Scientist: The target is the Pseudomonas protein TolA, or possibly one domain of it: MEAARKSTEEKKAQALADLLSDTPQRQQALADEQGDEVAGSFDDLIRARAAEGWARPPSARKNMTVVLQIGMLPDGTVTSVTVAKSSGDGPFDSSAVAAVKNIGRLTEMQGMKPSDFNPYRSFKMTFTPEDLAL

The starting binder is a 119-residue nanobody: EVQLVESGGGLVKPGGSLRLSCAASGFFFEYAYMAWFRQAPGKEREFVSKITFKGGTEYADSVKGRFTISRDNAKNSLYLQMNSLRAEDTAVYYCARLPGLFPGRRYIWGQGTLVTVSS

Structure prediction before any mutation:
Amino acid sequence: MEAARKSTEEKKAQALADLLSDTPQRQQALADEQGDEVAGSFDDLIRARAAEGWARPPSARKNMTVVLQIGMLPDGTVTSVTVAKSSGDGPFDSSAVAAVKNIGRLTEMQGMKPSDFNPYRSFKMTFTPEDLAL
Amino acid sequence: EVQLVESGGGLVKPGGSLRLSCAASGFFFEYAYMAWFRQAPGKEREFVSKITFKGGTEYADSVKGRFTISRDNAKNSLYLQMNSLRAEDTAVYYCARLPGLFPGRRYIWGQGTLVTVSS
């Protein structure tokens, strides 16, 4: 009884501490993290161009998620697009693949240093219908 | 380096208005999805509003009709017009860039600006 009551009080204290420890200020310190984001990132441009060419299938629903494997050349040409992880909805998956393929070439990427380009040679992107909505 | 810097917070009476600004740098702002979040003392951070790169908007139910998110791509700036402010709107407001589509992307946050709604 004494141990169970102490454990309950410790759980309540930990829950309060967890609530107070999640501060956006710590997240701002991580905003400069370069490992997961390319400065002047082209992933937003890729999303924008895919969205401009996306044809929404009737089956598209909020929170559908597809992961695409994308290959590019240094001149900005999209060389390959395949489904790495399906959303569970074939029409949505196919529409996302078509949207990225329809980009064709991103001339904005031309002239990048090789080190800045290398992440785009073969990479994954996650798409939801919301990412492709205009 | 990616930076988001909020401004425009302050003390305001109930029913008043404030306009928050967020200056962005270090990324292609015009193609980013952007958002406002807020955190009141003792509460979890909560979604306020977001805006797509083409200007599509979404709002939390608690702020619909009172708050308006907007962007100015020429100035790399995000805004939140807050009208009909209430005591419950008292919080630190954070500008955010939504995660990009690469695996492992995270929200990128500003430092926040304090809004106090009090008599």
């Amino acid at each position: 009884m004494e141990a169970a009551r102490k454990s309950t009080e410790e759980k309540k204290a930990q829950a309060l501490a967890d609530l107070l420890s999640d501060t956006p200020q710590r997240q701002q310190a991580l905003a400069d993290e370069q490992g997961d984001e390319v400065a002047g990132s082209f992933d937003d441009l890729i999303r924008a161009r895919a969205a401009e060419g996306w044809a929404r299938p009737p089956s598209a629903r909020k929170n559908m998620t597809v992961v695409l494997q994308i290959g590019m050349l240094p001149d900005g040409t999209v060389t390959s697009v395949t489904v790495a992880k399906s959303s569970g909805d074939g029409p949505f998956d196919s529409s996302a693949v078509a949207a990225v393929k329809n980009i064709g070439r991103l001339t904005e990427m031309q002239g990048m240093k090789p080190s800045d380009f290398n992440p785009y040679r073969s990479f994954k992107m996650t798409f939801t219908p919301e990412d492709l909505a205009l | 380096e990616v930076q988001l810097v909020e401004s425009g917070g302050g003390l305001v009476k109930p029913g008043g208005s404030l306009r928050l600004s967020c200056a962005a740098s270090g990324f292609f702002f015009e193609y980013a999805y952007m958002a406002w979040f807020r955190q009141a003392p003792g509460k979890e951070r909560e979604f306020v509003s977001k805006i797509t790169f083409k200007g599509g908007t979404e709002y939390a139910d608690s702020v619909k009709g009172r708050f308006t998110i907007s962007r100015d791509n020429a100035k790399n700036s995000l805004y939140l017009q807050m009208n009909s402010l209430r005591a419950e709107d008292t919080a630190v407001y954070y500008c955010a860039r939504l995660p990009g589509l690469f695996p492992g992307r995270r929200y990128i946050w500003g430092q926040g600006t304090l809004v106090t709604v009090s008599s």

What is the site like?

Colleague: It combines helices and loops rich in charged residues with a strand bearing hydrophobic side chains. Every structure and outcome here is a computational prediction, not an assay result. Numbering is sequential along each chain, with no antibody scheme.

Scientist: The first round makes R97K and F102R, both in CDR3. Do they reduce the binder's predicted hold on the target?

Colleague: No, the predicted hold becomes firmer. The start has no reliable pose, but now Lys97 forms a salt bridge with target Asp44, and Arg102 lies against target Asp43, Tyr120, Phe123 and Met125. Arginine's long stem and charged tip plausibly suit that mixed patch, though either mutation could be responsible. This becomes the parent, the design we build on.

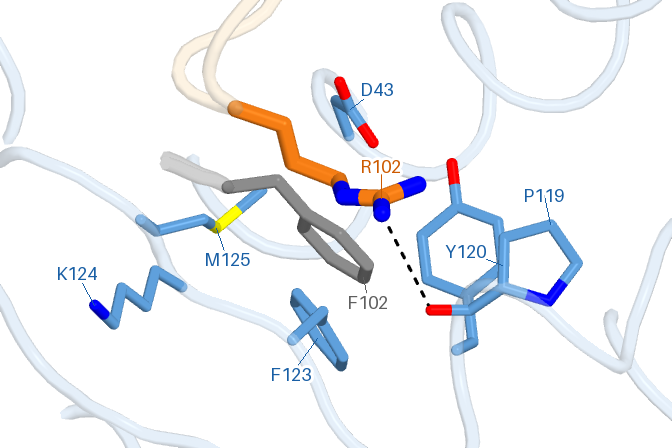
F102R is shown with the old side chain gray, the new one orange, and target residues including Asp43, Tyr120 and Phe123 blue. These views use one predicted model apiece and draw its polar contacts as dashes; some don't hold up in repeat predictions, and the text doesn't count them.

Scientist: Does Y31T in CDR1, with R106K in CDR3, represent an improvement?

Colleague: No, modelled binding is about the same, so the parent stays. The pose shifts, but Thr31 keeps tyrosine's contacts with target Asp44, Leu45 and Ala48, while losing the hydrogen bond to Arg49. Lys106 gives up target Gln28 and Leu30. The lost contacts appear dispensable here.

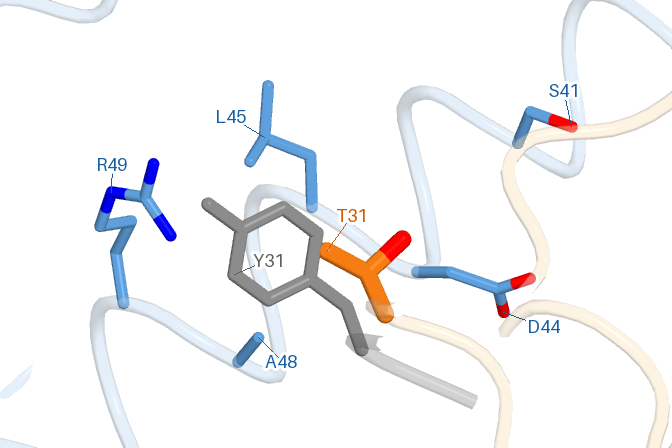
Y31T is shown with target Asp44, Leu45, Ala48 and Arg49.

Scientist: Before I order Y33I in CDR1 with Y107P in CDR3, is the pair predicted to hurt binding?

Colleague: Yes, predicted binding suffers. Ile33 meets target Arg47 as tyrosine does, and neither residue at binder position 107 has a lasting contact, so the contacts don't explain it. Proline might constrain the loop, and the pose does move.

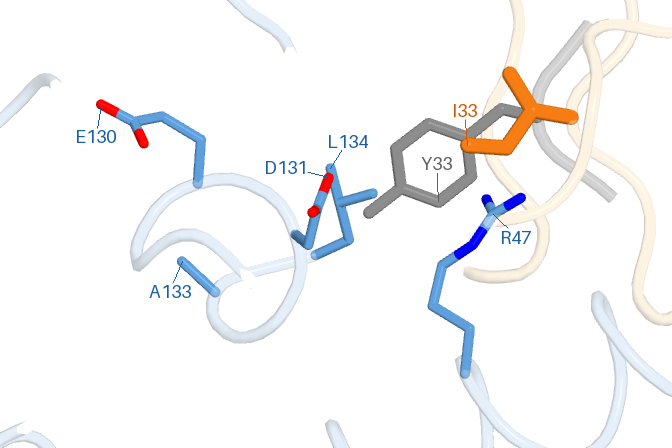
Y33I is shown with target Arg47, Glu130 and Asp131.

Scientist: True or false: Y33I with R105Y in CDR3 is modelled to bind less tightly than the parent.

Colleague: True, far less tightly in the model, with no dependable pose. The parent's Arg105 forms salt bridges with target Asp36 and Asp43, which neutral tyrosine cannot replace. That is a likely cost, though Ile33 may contribute.

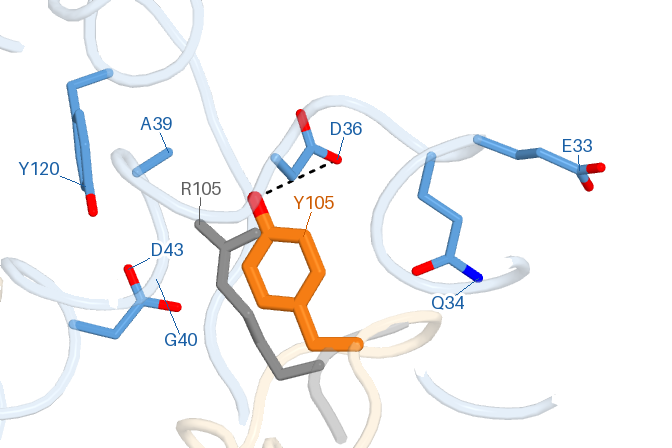
R105Y is shown with target Glu33, Asp36 and Asp43.

Scientist: If we introduce F53H in CDR2 and G104A in CDR3, should we expect improvement?

Colleague: No, expect a decline, and the pose becomes uncertain. In the parent, Phe53 rests on target Ala48, Ala51 and Leu134, while Gly104 has no stable contact. Altered packing or a less flexible loop could be responsible.

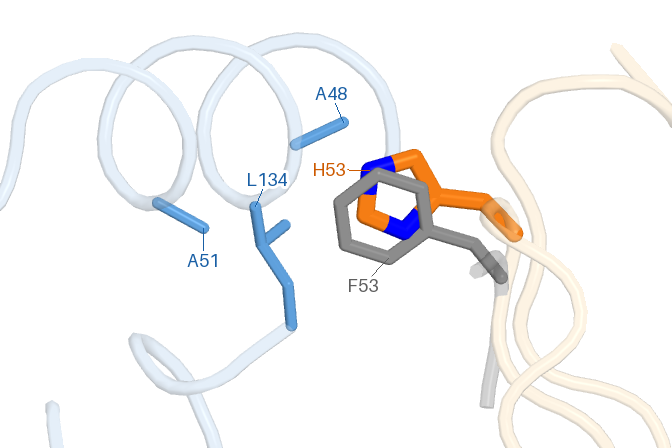
F53H is shown with target Ala48, Ala51 and Leu134.

Scientist: Do F27W in CDR1 and L101R in CDR3 loosen the predicted hold?

Colleague: Yes, the predicted hold is reduced. Arg101 keeps the backbone hydrogen bond to target Thr126 and gains a salt bridge to Asp131, but loses leucine's packing against Arg47 and Phe127. Trp27 settles against target Ser41 and Phe42, while binder Phe28 loses both in the shifted pose. The gains apparently don't repay the losses.

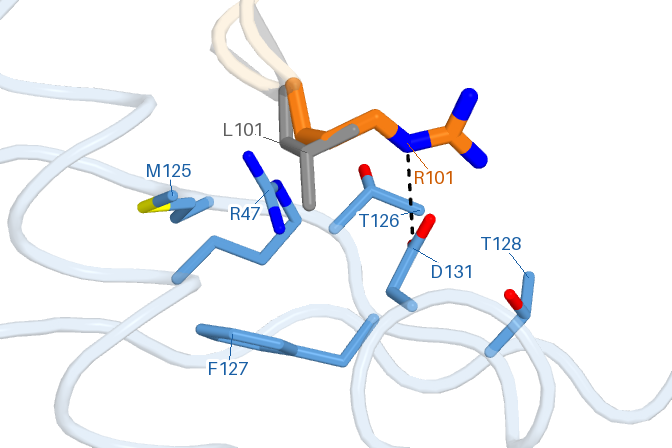
L101R is shown with target Arg47, Thr126, Phe127 and Asp131.

Scientist: Is A32R alone, in CDR1, an improvement?

Colleague: No, a large predicted regression, leaving no credible pose. Ala32 only grazes target Asp44 and Arg47. Arginine probably lacks room there, and would bring its positive charge near that of target Arg47.

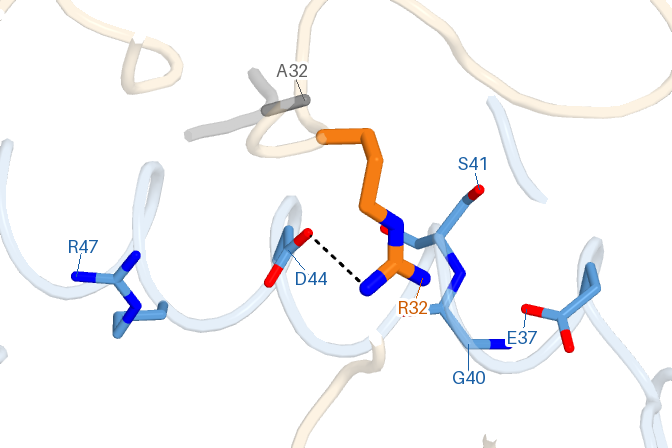
A32R is shown with target Ser41, Asp44 and Arg47.

Scientist: Before F53H goes on the order sheet by itself, should I expect it to hurt?

Colleague: No, it greatly helps predicted binding and gives us a new parent. His53 keeps target Ala48 and trades Ala51 and Leu134 for a hydrogen bond to Glu52, which phenylalanine's ring cannot make. The pose adjusts, bringing binder Tyr33 against target Asp131. This points to G104A as the liability in the earlier pair.

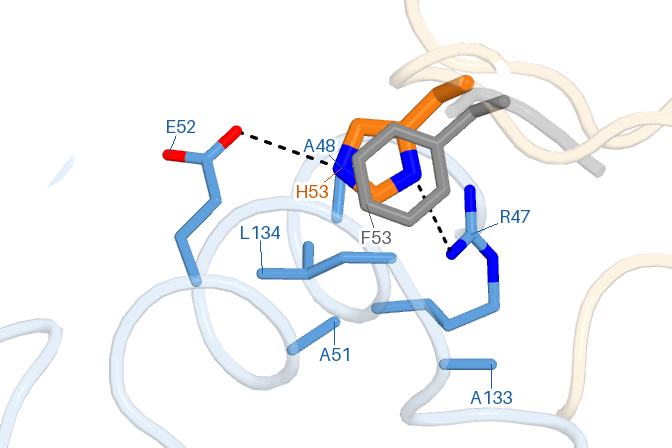
F53H is shown with target Arg47, Ala48 and Glu52.

Scientist: True or false: F27R with R102H weakens computed binding.

Colleague: True, computed binding is far weaker. The parent's Arg102 has a salt bridge to target Asp43 and contacts Tyr120, Phe123 and Met125. His102 retains only target Phe123, probably lacking the reach and charge. Binder position 27 stays peripheral, though the pose changes and neither mutation is isolated.

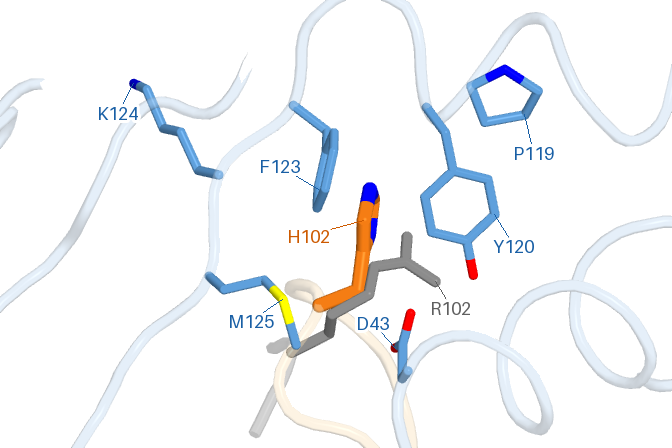
R102H is shown with target Asp43, Tyr120, Phe123 and Met125.

Scientist: Should we expect improvement from Y33K together with L98E in CDR3?

Colleague: Yes, improvement is expected, and both carry forward. Lys33 stays against target Arg47 and hydrogen-bonds to the Glu130 backbone, replacing tyrosine's bonds to Arg47 and the backbones of Asp131 and Ala133. Glu98, like leucine, only brushes target Asp44. Lysine may suit the acidic stretch around target Glu130, but the pose shifts and the credit belongs to the pair.

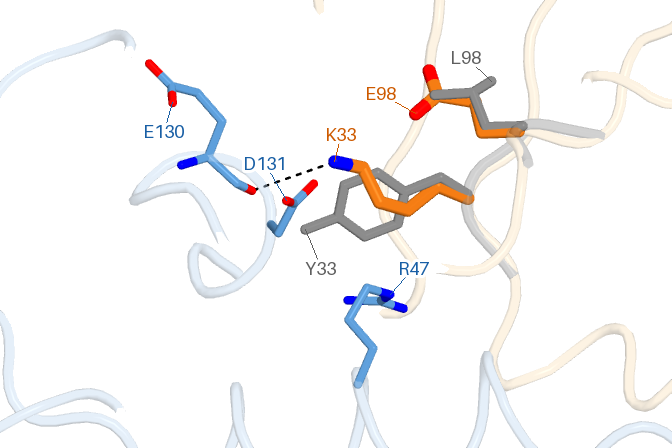
Y33K and L98E are shown with target Arg47, Glu130 and Asp131, the old binder laid onto the new pose.

Scientist: Does the reversal K33Y, with R106Y, reduce the modelled hold?

Colleague: Yes, the modelled hold weakens. Tyr33 exchanges the bond to target Glu130 for bonds to the Asp131 and Ala133 backbones, and Tyr106 loses a faint contact with target Glu33. Each mutation removes a positive charge near acidic residues, which may explain the decline.

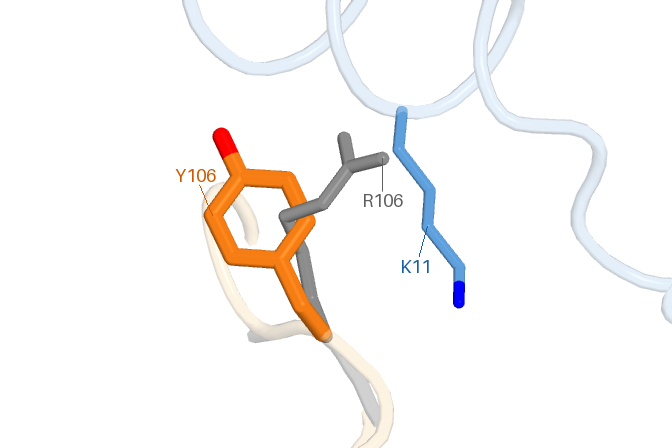
R106Y is shown with target Lys11, the old binder laid onto the new pose.

Scientist: Does T52G in CDR2, with R102L, improve on the parent?

Colleague: No, the prediction is a severe regression. Leu102 touches the same residues as arginine but loses the salt bridge to target Asp43 and the hydrogen bond to Tyr120. Gly52 nearly lets go of target Leu134. Both losses may matter, and a new salt bridge from binder Lys33 to target Asp131 doesn't rescue the design.

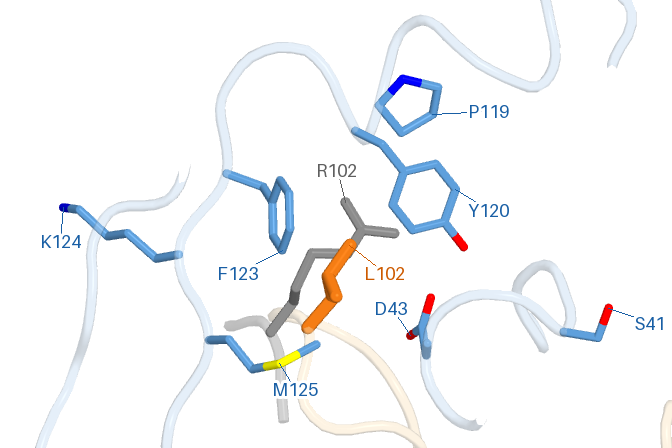
R102L is shown with target Asp43, Tyr120, Phe123 and Met125.

Scientist: Before I order L101F with R106N, are they predicted to hurt?

Colleague: Yes, predicted binding suffers badly. Phe101 moves toward target Asp43, Ile46 and Phe123, giving up Arg47, Phe127, Asp131 and the backbone bond to Thr126. Binder His53 also loses its bond to target Glu52. Asn106 forfeits only a glancing contact, so the bulky ring is the likelier cause.

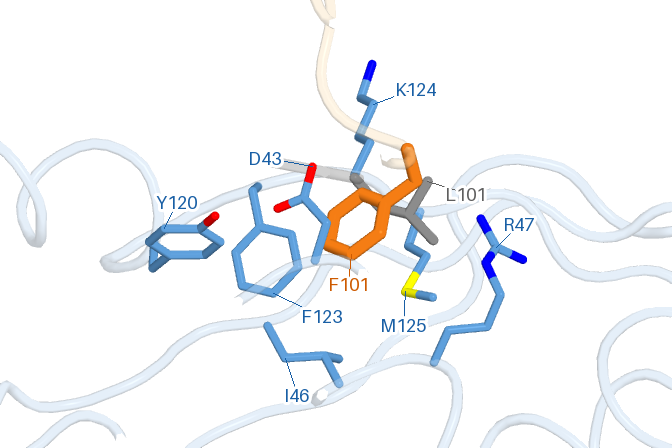
L101F is shown with target Asp43, Ile46, Phe123 and Met125.

Scientist: True or false: L101I alone is predicted to bind less tightly than the parent.

Colleague: True, it is predicted to bind much less tightly. Yet Ile101 keeps target Arg47, Met125, Phe127, Asp131 and the Thr126 backbone bond, so the contacts offer no explanation. Perhaps branching closer to the backbone fits this spot poorly.

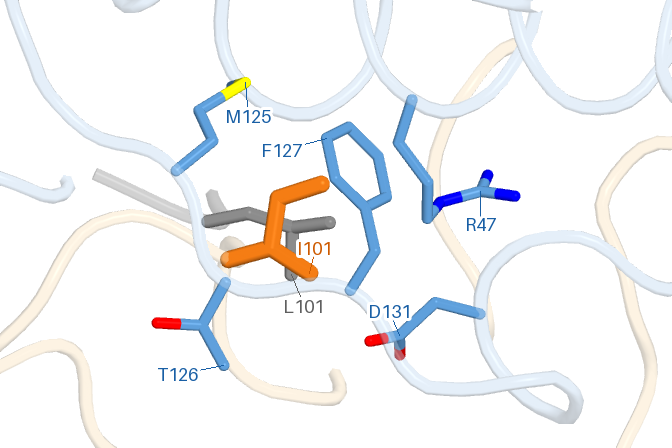
L101I is shown with target Arg47, Met125, Thr126 and Phe127.

Scientist: If we introduce Y107S, should the binder improve?

Colleague: No, expect no meaningful change, and the parent stays. Neither side chain engages the target consistently. The shifted pose adds a bond from binder Arg102's backbone to target Asp43 but puts binder Glu58 near target Glu130, effects that may cancel.

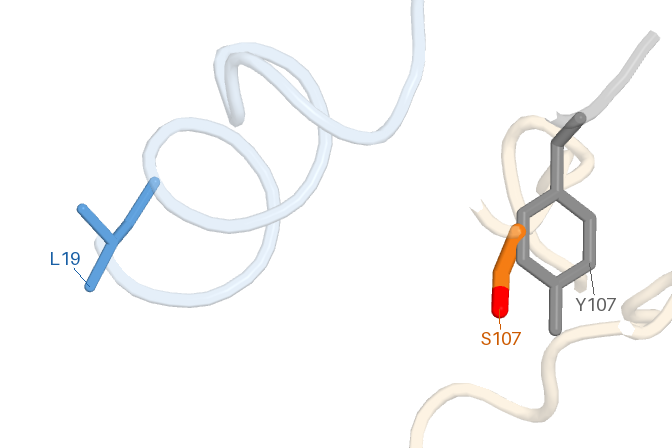
Y107S is shown with target Leu19.

Scientist: Do G56N in CDR2 and the reversal K97R reduce the computed hold?

Colleague: Yes, the computed hold is reduced. Asn56 gains packing and a hydrogen bond with target Leu134, but Arg97 merely skims target Asp44, where lysine makes a salt bridge. Binder His53 also loses its bond to target Glu52. These losses seem to outweigh the gain.

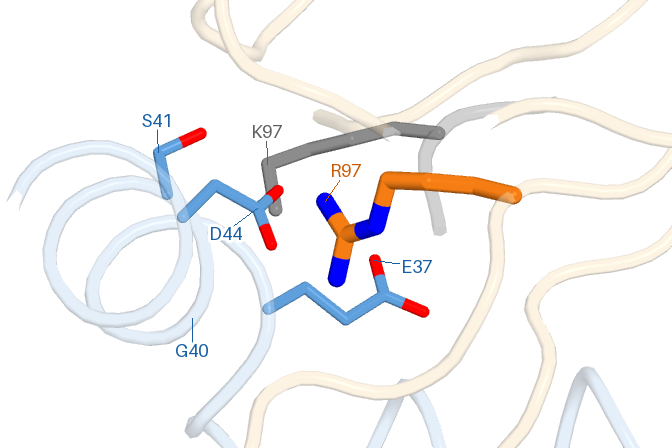
K97R is shown with target Glu37, Gly40, Ser41 and Asp44.

Scientist: Is H53V, with G100M in CDR3, an improvement?

Colleague: No, a large regression is predicted. Valine cannot make histidine's hydrogen bonds to target Arg47 and Glu52. Met100 reaches target Ala39, while binder Arg102 loses its packing against target Asp43 and Tyr120. Bulk in place of glycine may displace the loop.

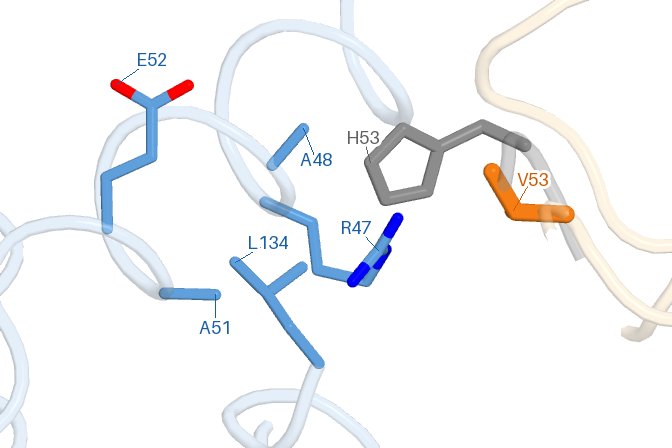
H53V is shown with target Arg47, Ala48 and Glu52.

Scientist: Before H53F and R105E go on the order sheet, should I expect harm?

Colleague: Yes, modelled binding suffers greatly. Glu105 replaces salt bridges to target Asp36, Glu37 and Asp43 with a negative charge beside Asp43, probably causing repulsion. Phe53 offers packing but no hydrogen bonds to target Arg47 or Glu52. Both mutations likely contribute.

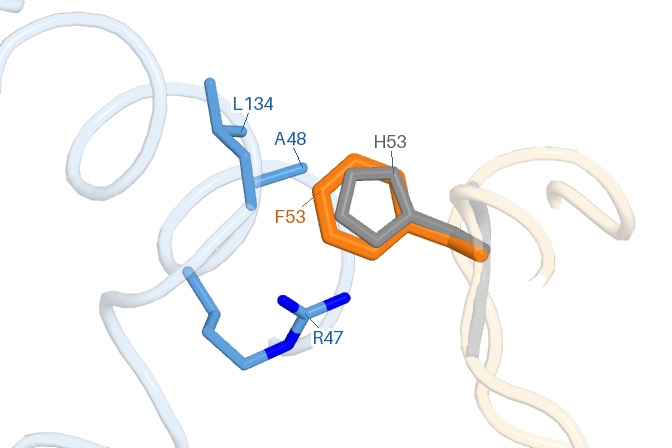
H53F is shown with target Arg47, Ala48 and Leu134, the old binder laid onto the new pose.

Scientist: Which design ranks best across the rounds?

Colleague: The one carrying Y33K, F53H, R97K, L98E and F102R. It has a confidently modelled interface and far better predicted binding than the start: EVQLVESGGGLVKPGGSLRLSCAASGFFFEYAKMAWFRQAPGKEREFVSKITHKGGTEYADSVKGRFTISRDNAKNSLYLQMNSLRAEDTAVYYCAKEPGLRPGRRYIWGQGTLVTVSS

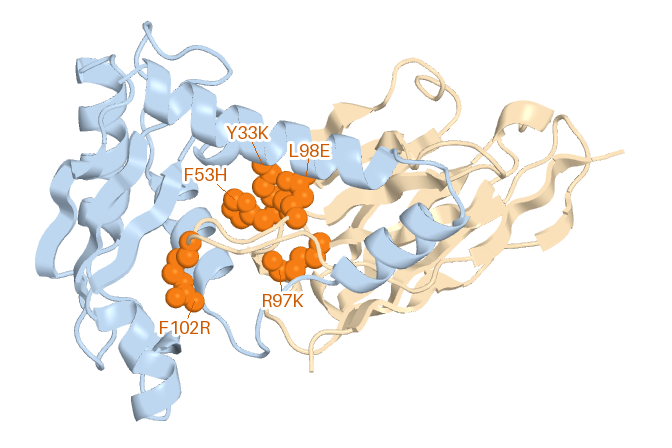
The whole final complex is shown with the target pale blue, the binder pale orange, and side chains that differ from the start as orange spheres.

Scientist: So what does this target want from a binder?

Colleague: The predictions favor well-placed positive charges in CDR3: Lys97 for target Asp44, Arg105 for target Asp36, Glu37 and Asp43, and Arg102 for target Asp43 and its aromatic neighbours. They favor leucine at binder position 101, its backbone paired with target Thr126. Even isoleucine falls well short.

Outside CDR3, they favor a hydrogen-bonding histidine at binder position 53, facing target Arg47 and Glu52, and Lys33 in combination with Glu98. Binder Phe28, Tyr31, Thr52 and Lys54 supply the surrounding packing, while position 107 tolerates serine.

They argue against arginine at binder position 32 and, less certainly because those mutations come paired, against enlarging Gly100 or Gly104 or removing the charge from Arg102 or Arg105. Avoid adding new contacts at the expense of this core.